# Side-chain substitutions in a nanobody designed against Protein C10

The target was Protein C10 from Mollusca.

Target sequence: MAAPLQHFSLQDCKNALSDVLDALKEGENFQRLEEAKISAGNDMLRTMQIVFPVATNIQMTVIERYGFPPDGEGIIRFTQAVKMYEKQDEEIQQLNHALKTLLIPSVTVVPSGPEQHNGS

Starting nanobody, numbered sequentially rather than by an antibody scheme: QVQLQESGGGLVQAGGSLRLSCAASGTGFIALVMGWYRQAPGKQREWVAGIAITGIALYADFVKGRFTISRDNAKNTVFLQMNSLKPEDTAVYYCNRVDPSVPPDDLPWGKGTQVTVSS

Predicted starting complex, target first:
């Protein structure tokens, strides 16, 4: 009964998620997201407090192009549509995983190299 | 005005499991990030886990791997599945939004739900 505003197809969902990922990696959005990540460091609570709201606001601007209100209601409706399609499509699953990976801090944020495993 | 009601706590043996629920009611409550917090007697309230409106979840270091947070946006409900419980998990558990722009005392805290883990 409560369908998304205008037709929001599986392909639209793939395009929207791809556009979200692109938006998070470009221009002023990327700079704001990186500043937020630096401020949060590898602290999980600070990531929830600082990084996720920045990322969500960027998402709001992208999904507006697909007919969703650019606010909390729009994100809820968009997320519901993504969850529906994710159950039946591996590319949607992969796009969601990529988004999560982009936003979650790495505990090994120090430049990578072979790490010595100490028992302490 | 938002009302939060936690439930699902109880007395459990170490190693046991509990599933907490948090129902939010009131006009227009939409939280971009929801979290579980806990407070043991004589200690400050501490963050346990958080989940974004998009479903992405993060955990405090001490609970990762044992607890799983989830949310149902349609029902405005948040859950905390707690496995492998330890006596040090004994506390009153609260849900609330994770919002650094609101002082903690101004958040709409519920009564919480008591979790007691015996050895």

Every structure and binding outcome described here was predicted by computation, and none was measured.

## CDR3 and target Gln49

The first variant had aspartate in place of Val102, a CDR3 residue with no stable target contact. Its predicted affinity increased, and it became the working design. Asp102 formed a hydrogen bond to target Gln49, and binder Asp99 gained a backbone hydrogen bond to the same residue. A carboxylate can accept a bond from a glutamine amide, which probably helped anchor the loop.

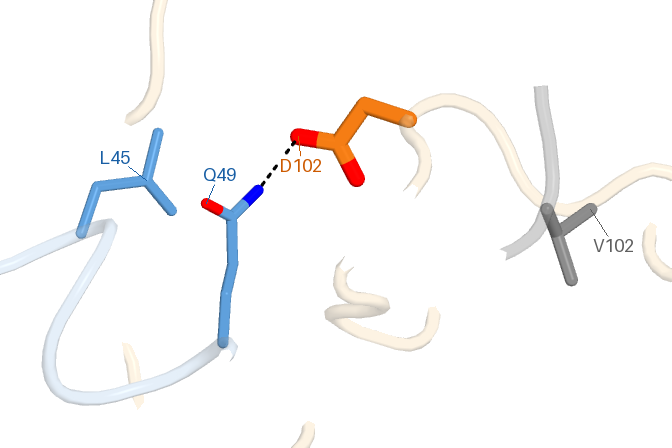
Aspartate in place of Val102 near target Leu45 and Gln49, with the old binder laid onto the new pose (old side chain gray, new one orange, target residues blue). Here and below, any dashes link polar atoms that lie close in one sampled model; the text counts only contacts that most of the models share.

## The CDR loops and target Met48, Phe52 and Gly72

The next variant had threonine in place of Ile30, isoleucine in place of Val33 and isoleucine in place of Gly50. Ile30 had packed against target Gly72 and Ile76, Val33 had rested on target Met48, and Gly50 had grazed that methionine. The variant showed greatly reduced predicted binding. It could not be docked with confidence, leaving the cause open, although crowding at position 50 was plausible.

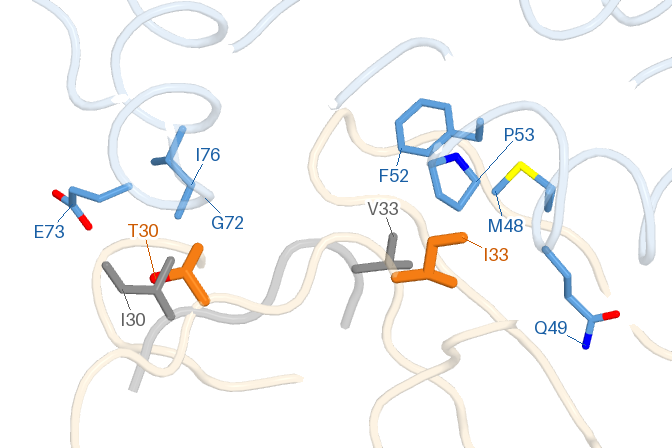
Isoleucine in place of Val33 and threonine in place of Ile30, with target Met48, Phe52, Gly72 and Ile76.

In CDR2, phenylalanine in place of Ile51 was paired with aspartate in place of Tyr59. The old residues had only brushed target Met48 and Met44, respectively. The pair was likely a major setback. No reliable pose emerged, and such marginal contacts did not explain the loss. Both positions may instead support the nanobody's fold.

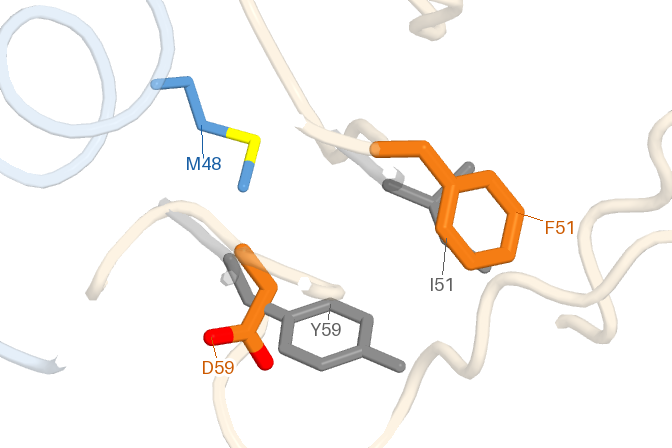
Phenylalanine in place of Ile51 and aspartate in place of Tyr59, laid onto the earlier design's pose, with target Met48.

Histidine in place of Ile30 was combined with alanine in place of Val98 and glutamine in place of Asp99. Ile30 had contacted target Gly72 and Ile76, Val98 had lain against target Met48 and Gln49, and Asp99 had made its backbone bond to Gln49. The resulting binder was predicted to grip far less firmly than the working design. His30 kept only Gly72, Ala98 scarcely reached its partners, and Gln99 lost the bond. These losses probably outweighed new packing of binder Leu32 on target Pro53.

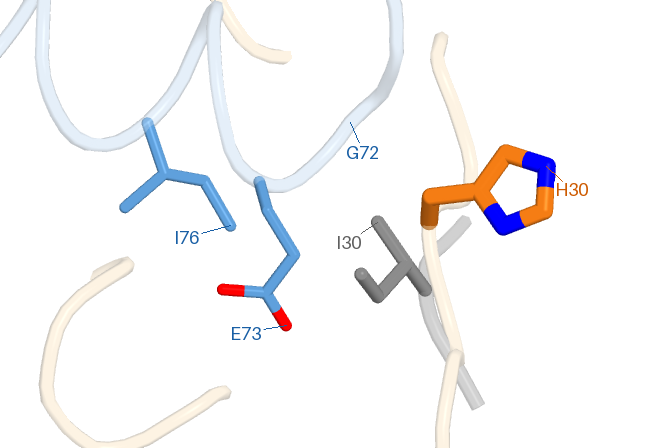
Histidine in place of Ile30, with target Gly72, Glu73 and Ile76.

Asparagine was tested in place of Ala52, which sat against target Phe52. With the working design as the baseline, predicted affinity stayed about level, and alanine was retained. Asn52 kept the contact, and framework Trp47 gained one with target Met48. The site apparently tolerated a somewhat larger, polar side chain without rewarding it.

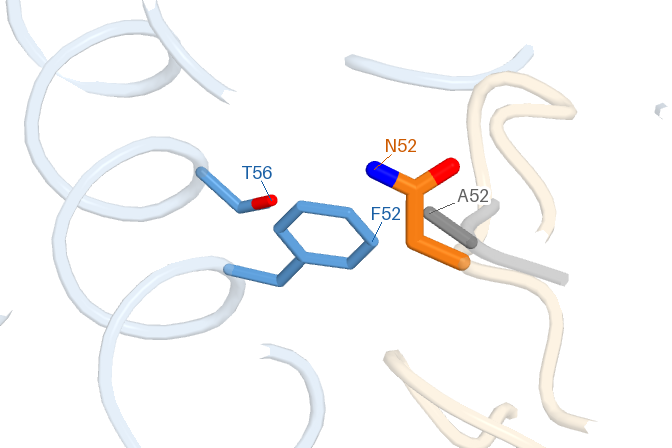
Asparagine in place of Ala52, with target Phe52 and Thr56.

Alanine in place of Gly50, at the edge of target Met48, accompanied threonine in place of Asp102, the hydrogen-bond partner of target Gln49. This variant was predicted to be less able to bind. Ala50 packed against Met48, but Thr102 made no lasting contact and the Asp99 backbone bond disappeared. Release of Gln49 was a likely cause, though the added methyl group may also have contributed.

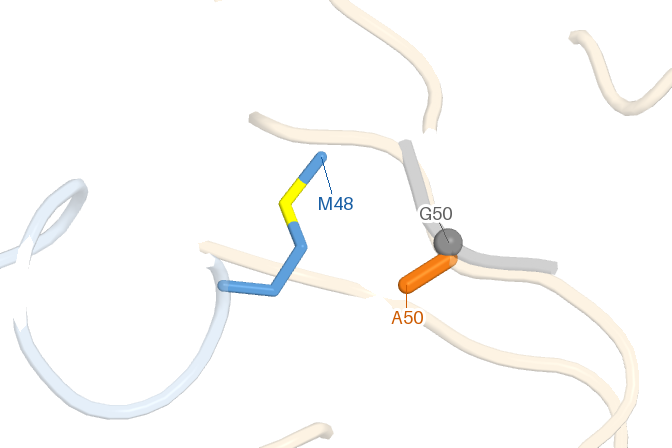
Alanine in place of Gly50, with target Met48.

Another variant carried isoleucine in place of Tyr59, which grazed target Met44, and asparagine in place of Asp99, whose backbone bonded to target Gln49. Its computed affinity decreased. Both interactions persisted, and binder Trp47 gained packing on target Met48, so the contacts did not account for the result.

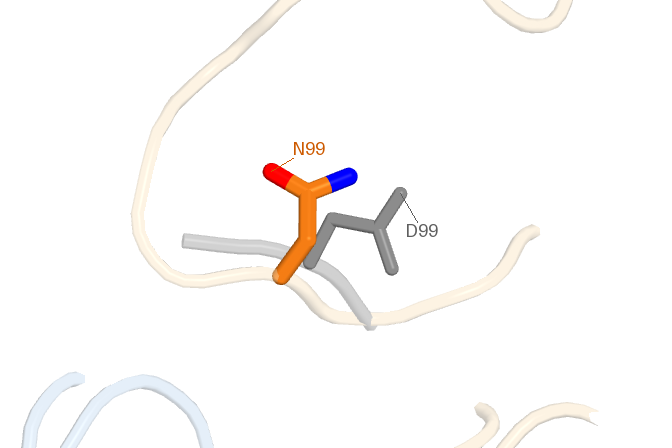
Asparagine in place of Asp99, with no target residue close enough to be drawn.

Tyrosine in place of Gly50, which lay just within reach of target Met48, was examined alone. The variant showed sharply reduced predicted binding and gave no trustworthy pose. Together with the alanine and isoleucine variants, this suggested that the absence of a side chain at position 50 leaves room for the target's methionine.

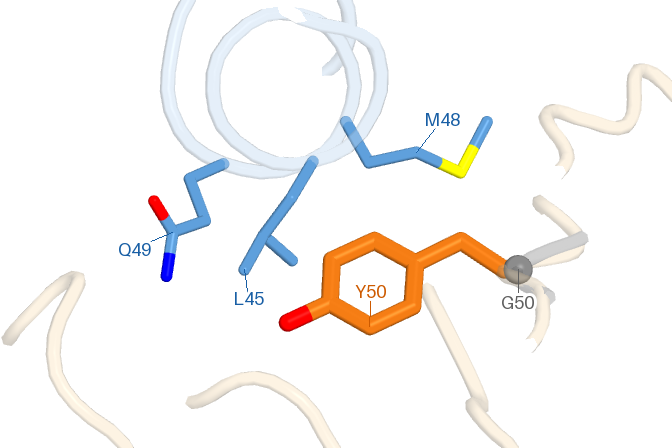
Tyrosine in place of Gly50, laid onto the earlier design's pose, with target Leu45, Met48 and Gln49.

## CDR1, CDR2 and the edges of the interface

Asparagine in place of Leu32 was paired with isoleucine in place of Asp102. Leu32 had packed on target Thr56, and Asp102 had bonded to target Gln49. The combination was likely a severe setback. Neither new residue held a contact, and the Asp99 backbone bond was lost, although binder Trp47 gained target Met48. Loosening CDR1 and CDR3 together probably explained the size of the drop.

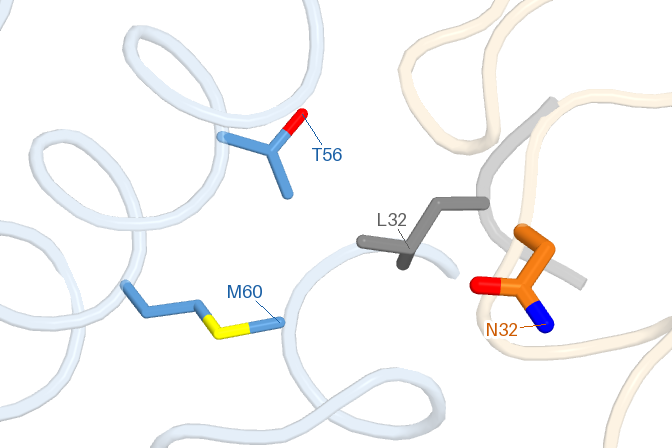
Asparagine in place of Leu32, with target Thr56 and Met60.

The following variant had valine in place of Ile30, isoleucine in place of Leu58 and histidine in place of Tyr59. Ile30 had touched target Gly72 and Ile76, and Tyr59 had skimmed target Met44. Leu58 had nestled among target Met44, Thr47, Met48, Phe52, Ile104 and Pro105. The modelled grip was less firm than the working design's. Val30 lost Ile76, Ile58 lost Pro105, and His59 had no stable contact, suggesting that small losses of packing added up.

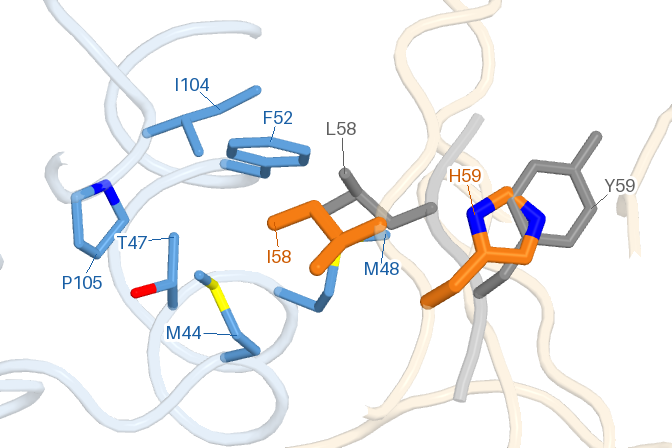
Isoleucine in place of Leu58 and histidine in place of Tyr59, with target Met44, Thr47, Met48, Phe52, Ile104 and Pro105.

Leucine in place of Ile30 and phenylalanine in place of Leu58 altered the same two packing sites, alongside arginine in place of Pro100, which lay against target Gln49. Together they lowered predicted affinity. The pose shifted, Leu30 only brushed target Ile76, and Phe58 lost target Thr47 and Pro105. Arg100 made a backbone bond to Gln49 but approached target Arg46, while binder Val98 and Asp99 lost their hold on Gln49. Poorer fit and charge repulsion may both have contributed, despite some new CDR1 packing.

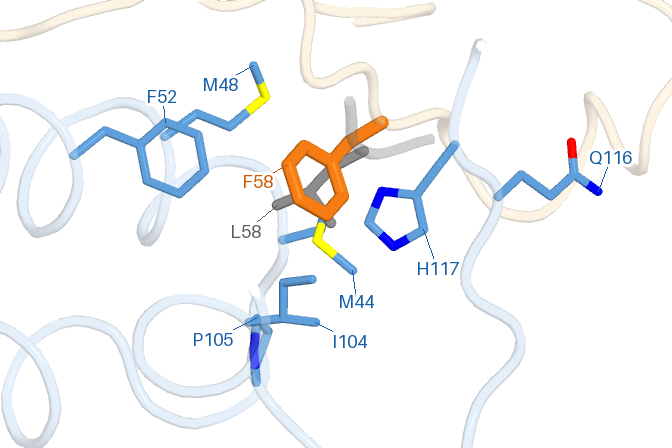
Phenylalanine in place of Leu58, with target Met44, Met48, Phe52, Ile104 and Pro105.

Threonine was tested in place of Asp105, a CDR3 residue without a persistent target contact. The variant was predicted to be about as able to bind as the working design and was not carried forward. Thr105 also stayed clear of the target, consistent with a position outside the interface.

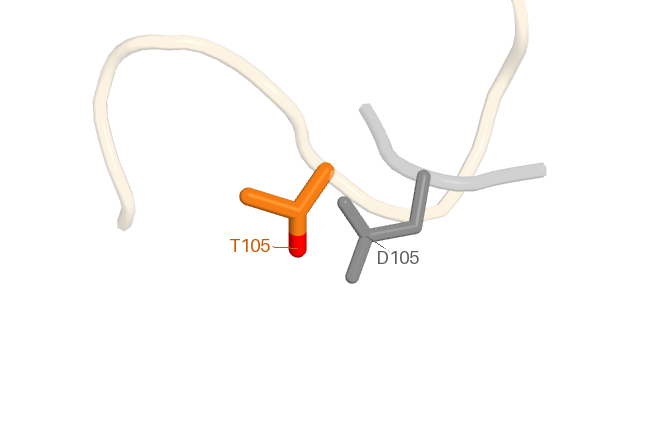
Threonine in place of Asp105, with no target residue close enough to be drawn.

Histidine in place of Leu32, the neighbor of target Thr56, was introduced alone. Predicted affinity decreased. His32 packed on both Thr56 and target Met60, but the Asp99 backbone bond to target Gln49 was lost. The extra contact may not have repaid the cost of burying a polar ring against a largely nonpolar surface.

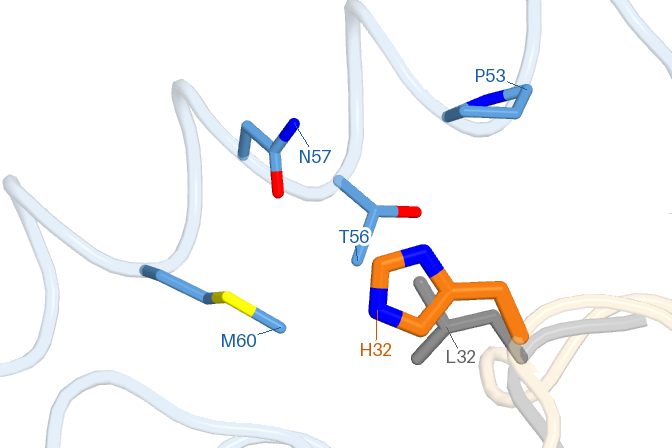
Histidine in place of Leu32, with target Pro53, Thr56, Asn57 and Met60.

Isoleucine in place of Leu32, proline in place of Ile53 and tryptophan in place of Asp99 changed all three loops. Leu32 had contacted target Thr56, Ile53 had covered target Gly72, Ile75 and Ile76, and Asp99 had bonded to target Gln49. The variant showed much weaker predicted binding. In a shifted pose, Ile32 added Gly72, Pro53 lost it, and Trp99 found no steady partner. Proline may have distorted CDR2, or tryptophan displaced CDR3, but their effects could not be separated.

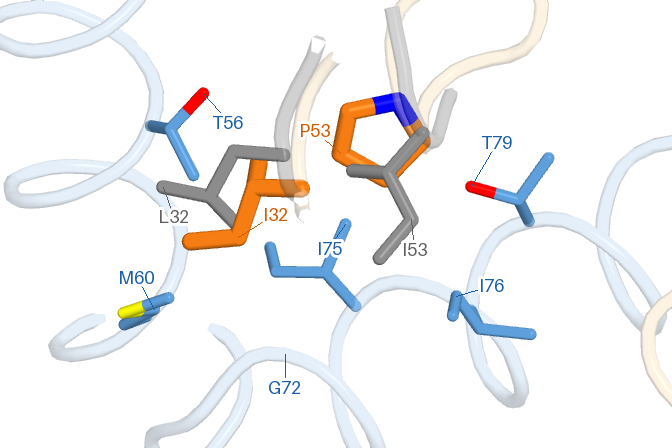
Proline in place of Ile53 and isoleucine in place of Leu32, with target Thr56, Met60, Gly72, Ile75 and Ile76.

## Target Met48 to Pro53 and the neighboring surface

Isoleucine in place of Val98, which rested on target Met48 and Gln49, was combined with isoleucine in place of Pro104, which had no regular target contact. The pair was likely a setback. Ile98 additionally reached target Leu45 and binder Ile104 remained unengaged, but the Asp99 backbone bond to Gln49 was lost. Added bulk or removal of the proline's rigidity may have altered the shape of CDR3.

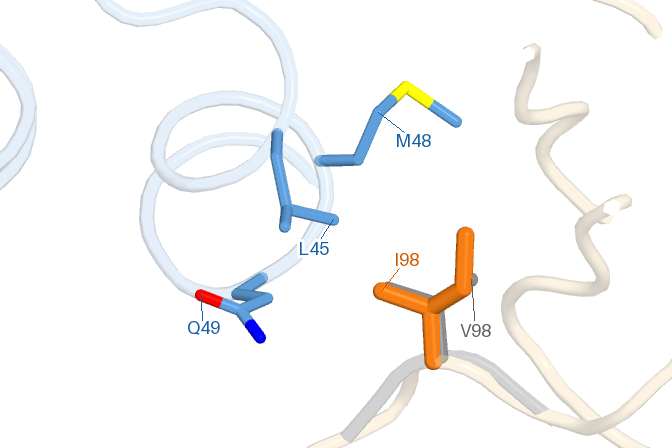
Isoleucine in place of Val98, with target Leu45, Met48 and Gln49.

Phenylalanine in place of Val33, which packed on target Met48, came with methionine in place of Gly55, which made no stable contact. The resulting binder was predicted to grip more firmly and became the working design. Phe33 spanned target Met48, Phe52 and Pro53, whereas Met55 merely grazed target Thr79. Binder Leu32 moved from target Thr56 to Met60, and the backbone bond to target Gln49 passed from Asp99 to Val98. The aromatic ring's wider hydrophobic coverage was a plausible explanation, although neither substitution was tested alone.

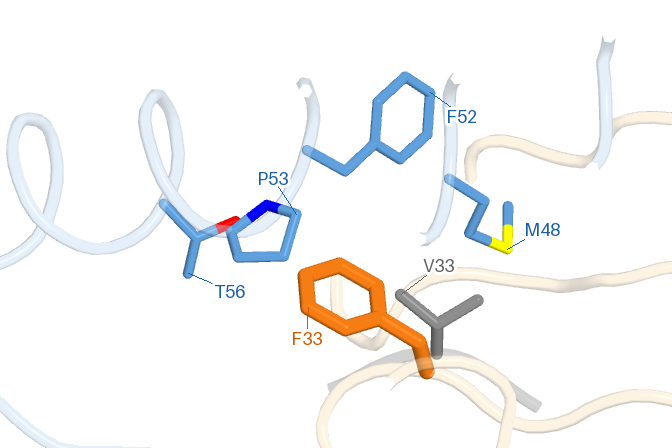
Phenylalanine in place of Val33, with target Met48, Phe52, Pro53 and Thr56.

Glutamate was next tried in place of Pro100, which now had no consistent target contact. This kept predicted affinity near baseline, and the working design was unchanged. Glu100 lightly touched target Gln49 and Ile50, binder Ile30 gained target Glu73, and the Val98 backbone bond disappeared. These small changes may have offset one another.

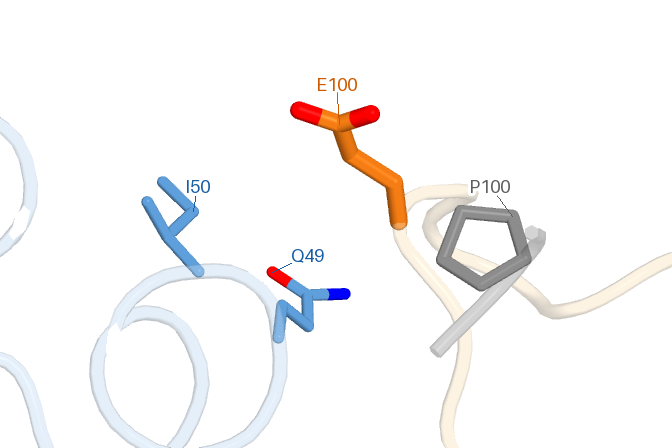
Glutamate in place of Pro100, with target Gln49 and Ile50.

Glutamate in place of the unengaged Pro100 was then combined with phenylalanine in place of Leu32 and leucine in place of Asp99. Leu32 had packed on target Met60, and Asp99 had skimmed target Gln49 and Pro53. The variant was predicted to be better able to bind, and all three substitutions were retained. Phe32 bridged target Thr56, Met60 and Gly72, Leu99 took over the backbone bond to Gln49 from Val98, and Glu100 packed on target Ile50. Because glutamate alone had been neutral, the gain probably required Phe32, Leu99 or both. Unlike histidine, Phe32 offered a wholly nonpolar ring.

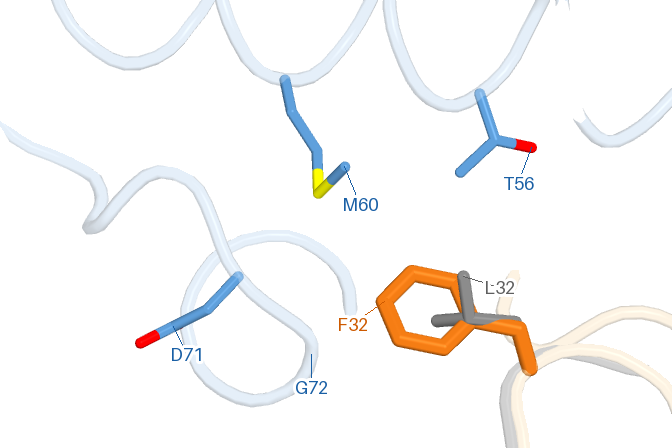
Phenylalanine in place of Leu32, with target Thr56, Met60, Asp71 and Gly72.

## The resulting design and the target's preferences

That variant was the best overall, with a confidently modelled interface and far stronger predicted binding than the starting nanobody. It carried the substituted residues Phe32, Phe33, Met55, Leu99, Glu100 and Asp102.

Final sequence: QVQLQESGGGLVQAGGSLRLSCAASGTGFIAFFMGWYRQAPGKQREWVAGIAITMIALYADFVKGRFTISRDNAKNTVFLQMNSLKPEDTAVYYCNRVLESDPPDDLPWGKGTQVTVSS

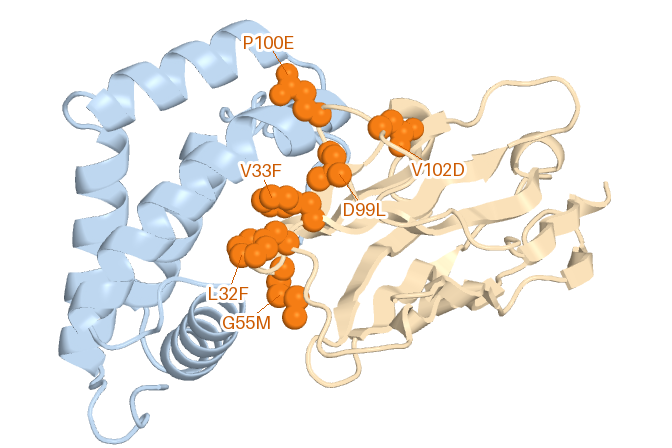
The final complex, with the target pale blue, the binder pale orange and side chains that differ from the start shown as orange spheres.

The predictions favored broad hydrophobic coverage of the target's helices. Phenylalanines at binder positions 32 and 33 covered the surface from target Met48 to Met60 and reached Gly72. Binder Trp47 and Leu58 held the region around target Met44, with Val98 on Met48 and with Ala52 and Ile56 on Phe52. Binder Ile30, Ile53 and Asn73 met target Ile76. Shape appeared to matter, since every variant replacing Ile30, Ile53, Leu58 or Val98 fared worse, though always alongside other substitutions.

Target Gln49 was the main polar partner, and each improvement included a CDR3 backbone bond to it. Aspartate was favored at position 102, although its own bond was not among the final design's contacts. Positions 52 and 105 tolerated the polar residues tried, and position 100 tolerated glutamate.

The predictions argued against a bulky side chain at position 50 and a polar one at position 32. More tentatively, they disfavored replacing Tyr59, placing positive charge near target Arg46, and adding packing at the expense of CDR3's bond to Gln49.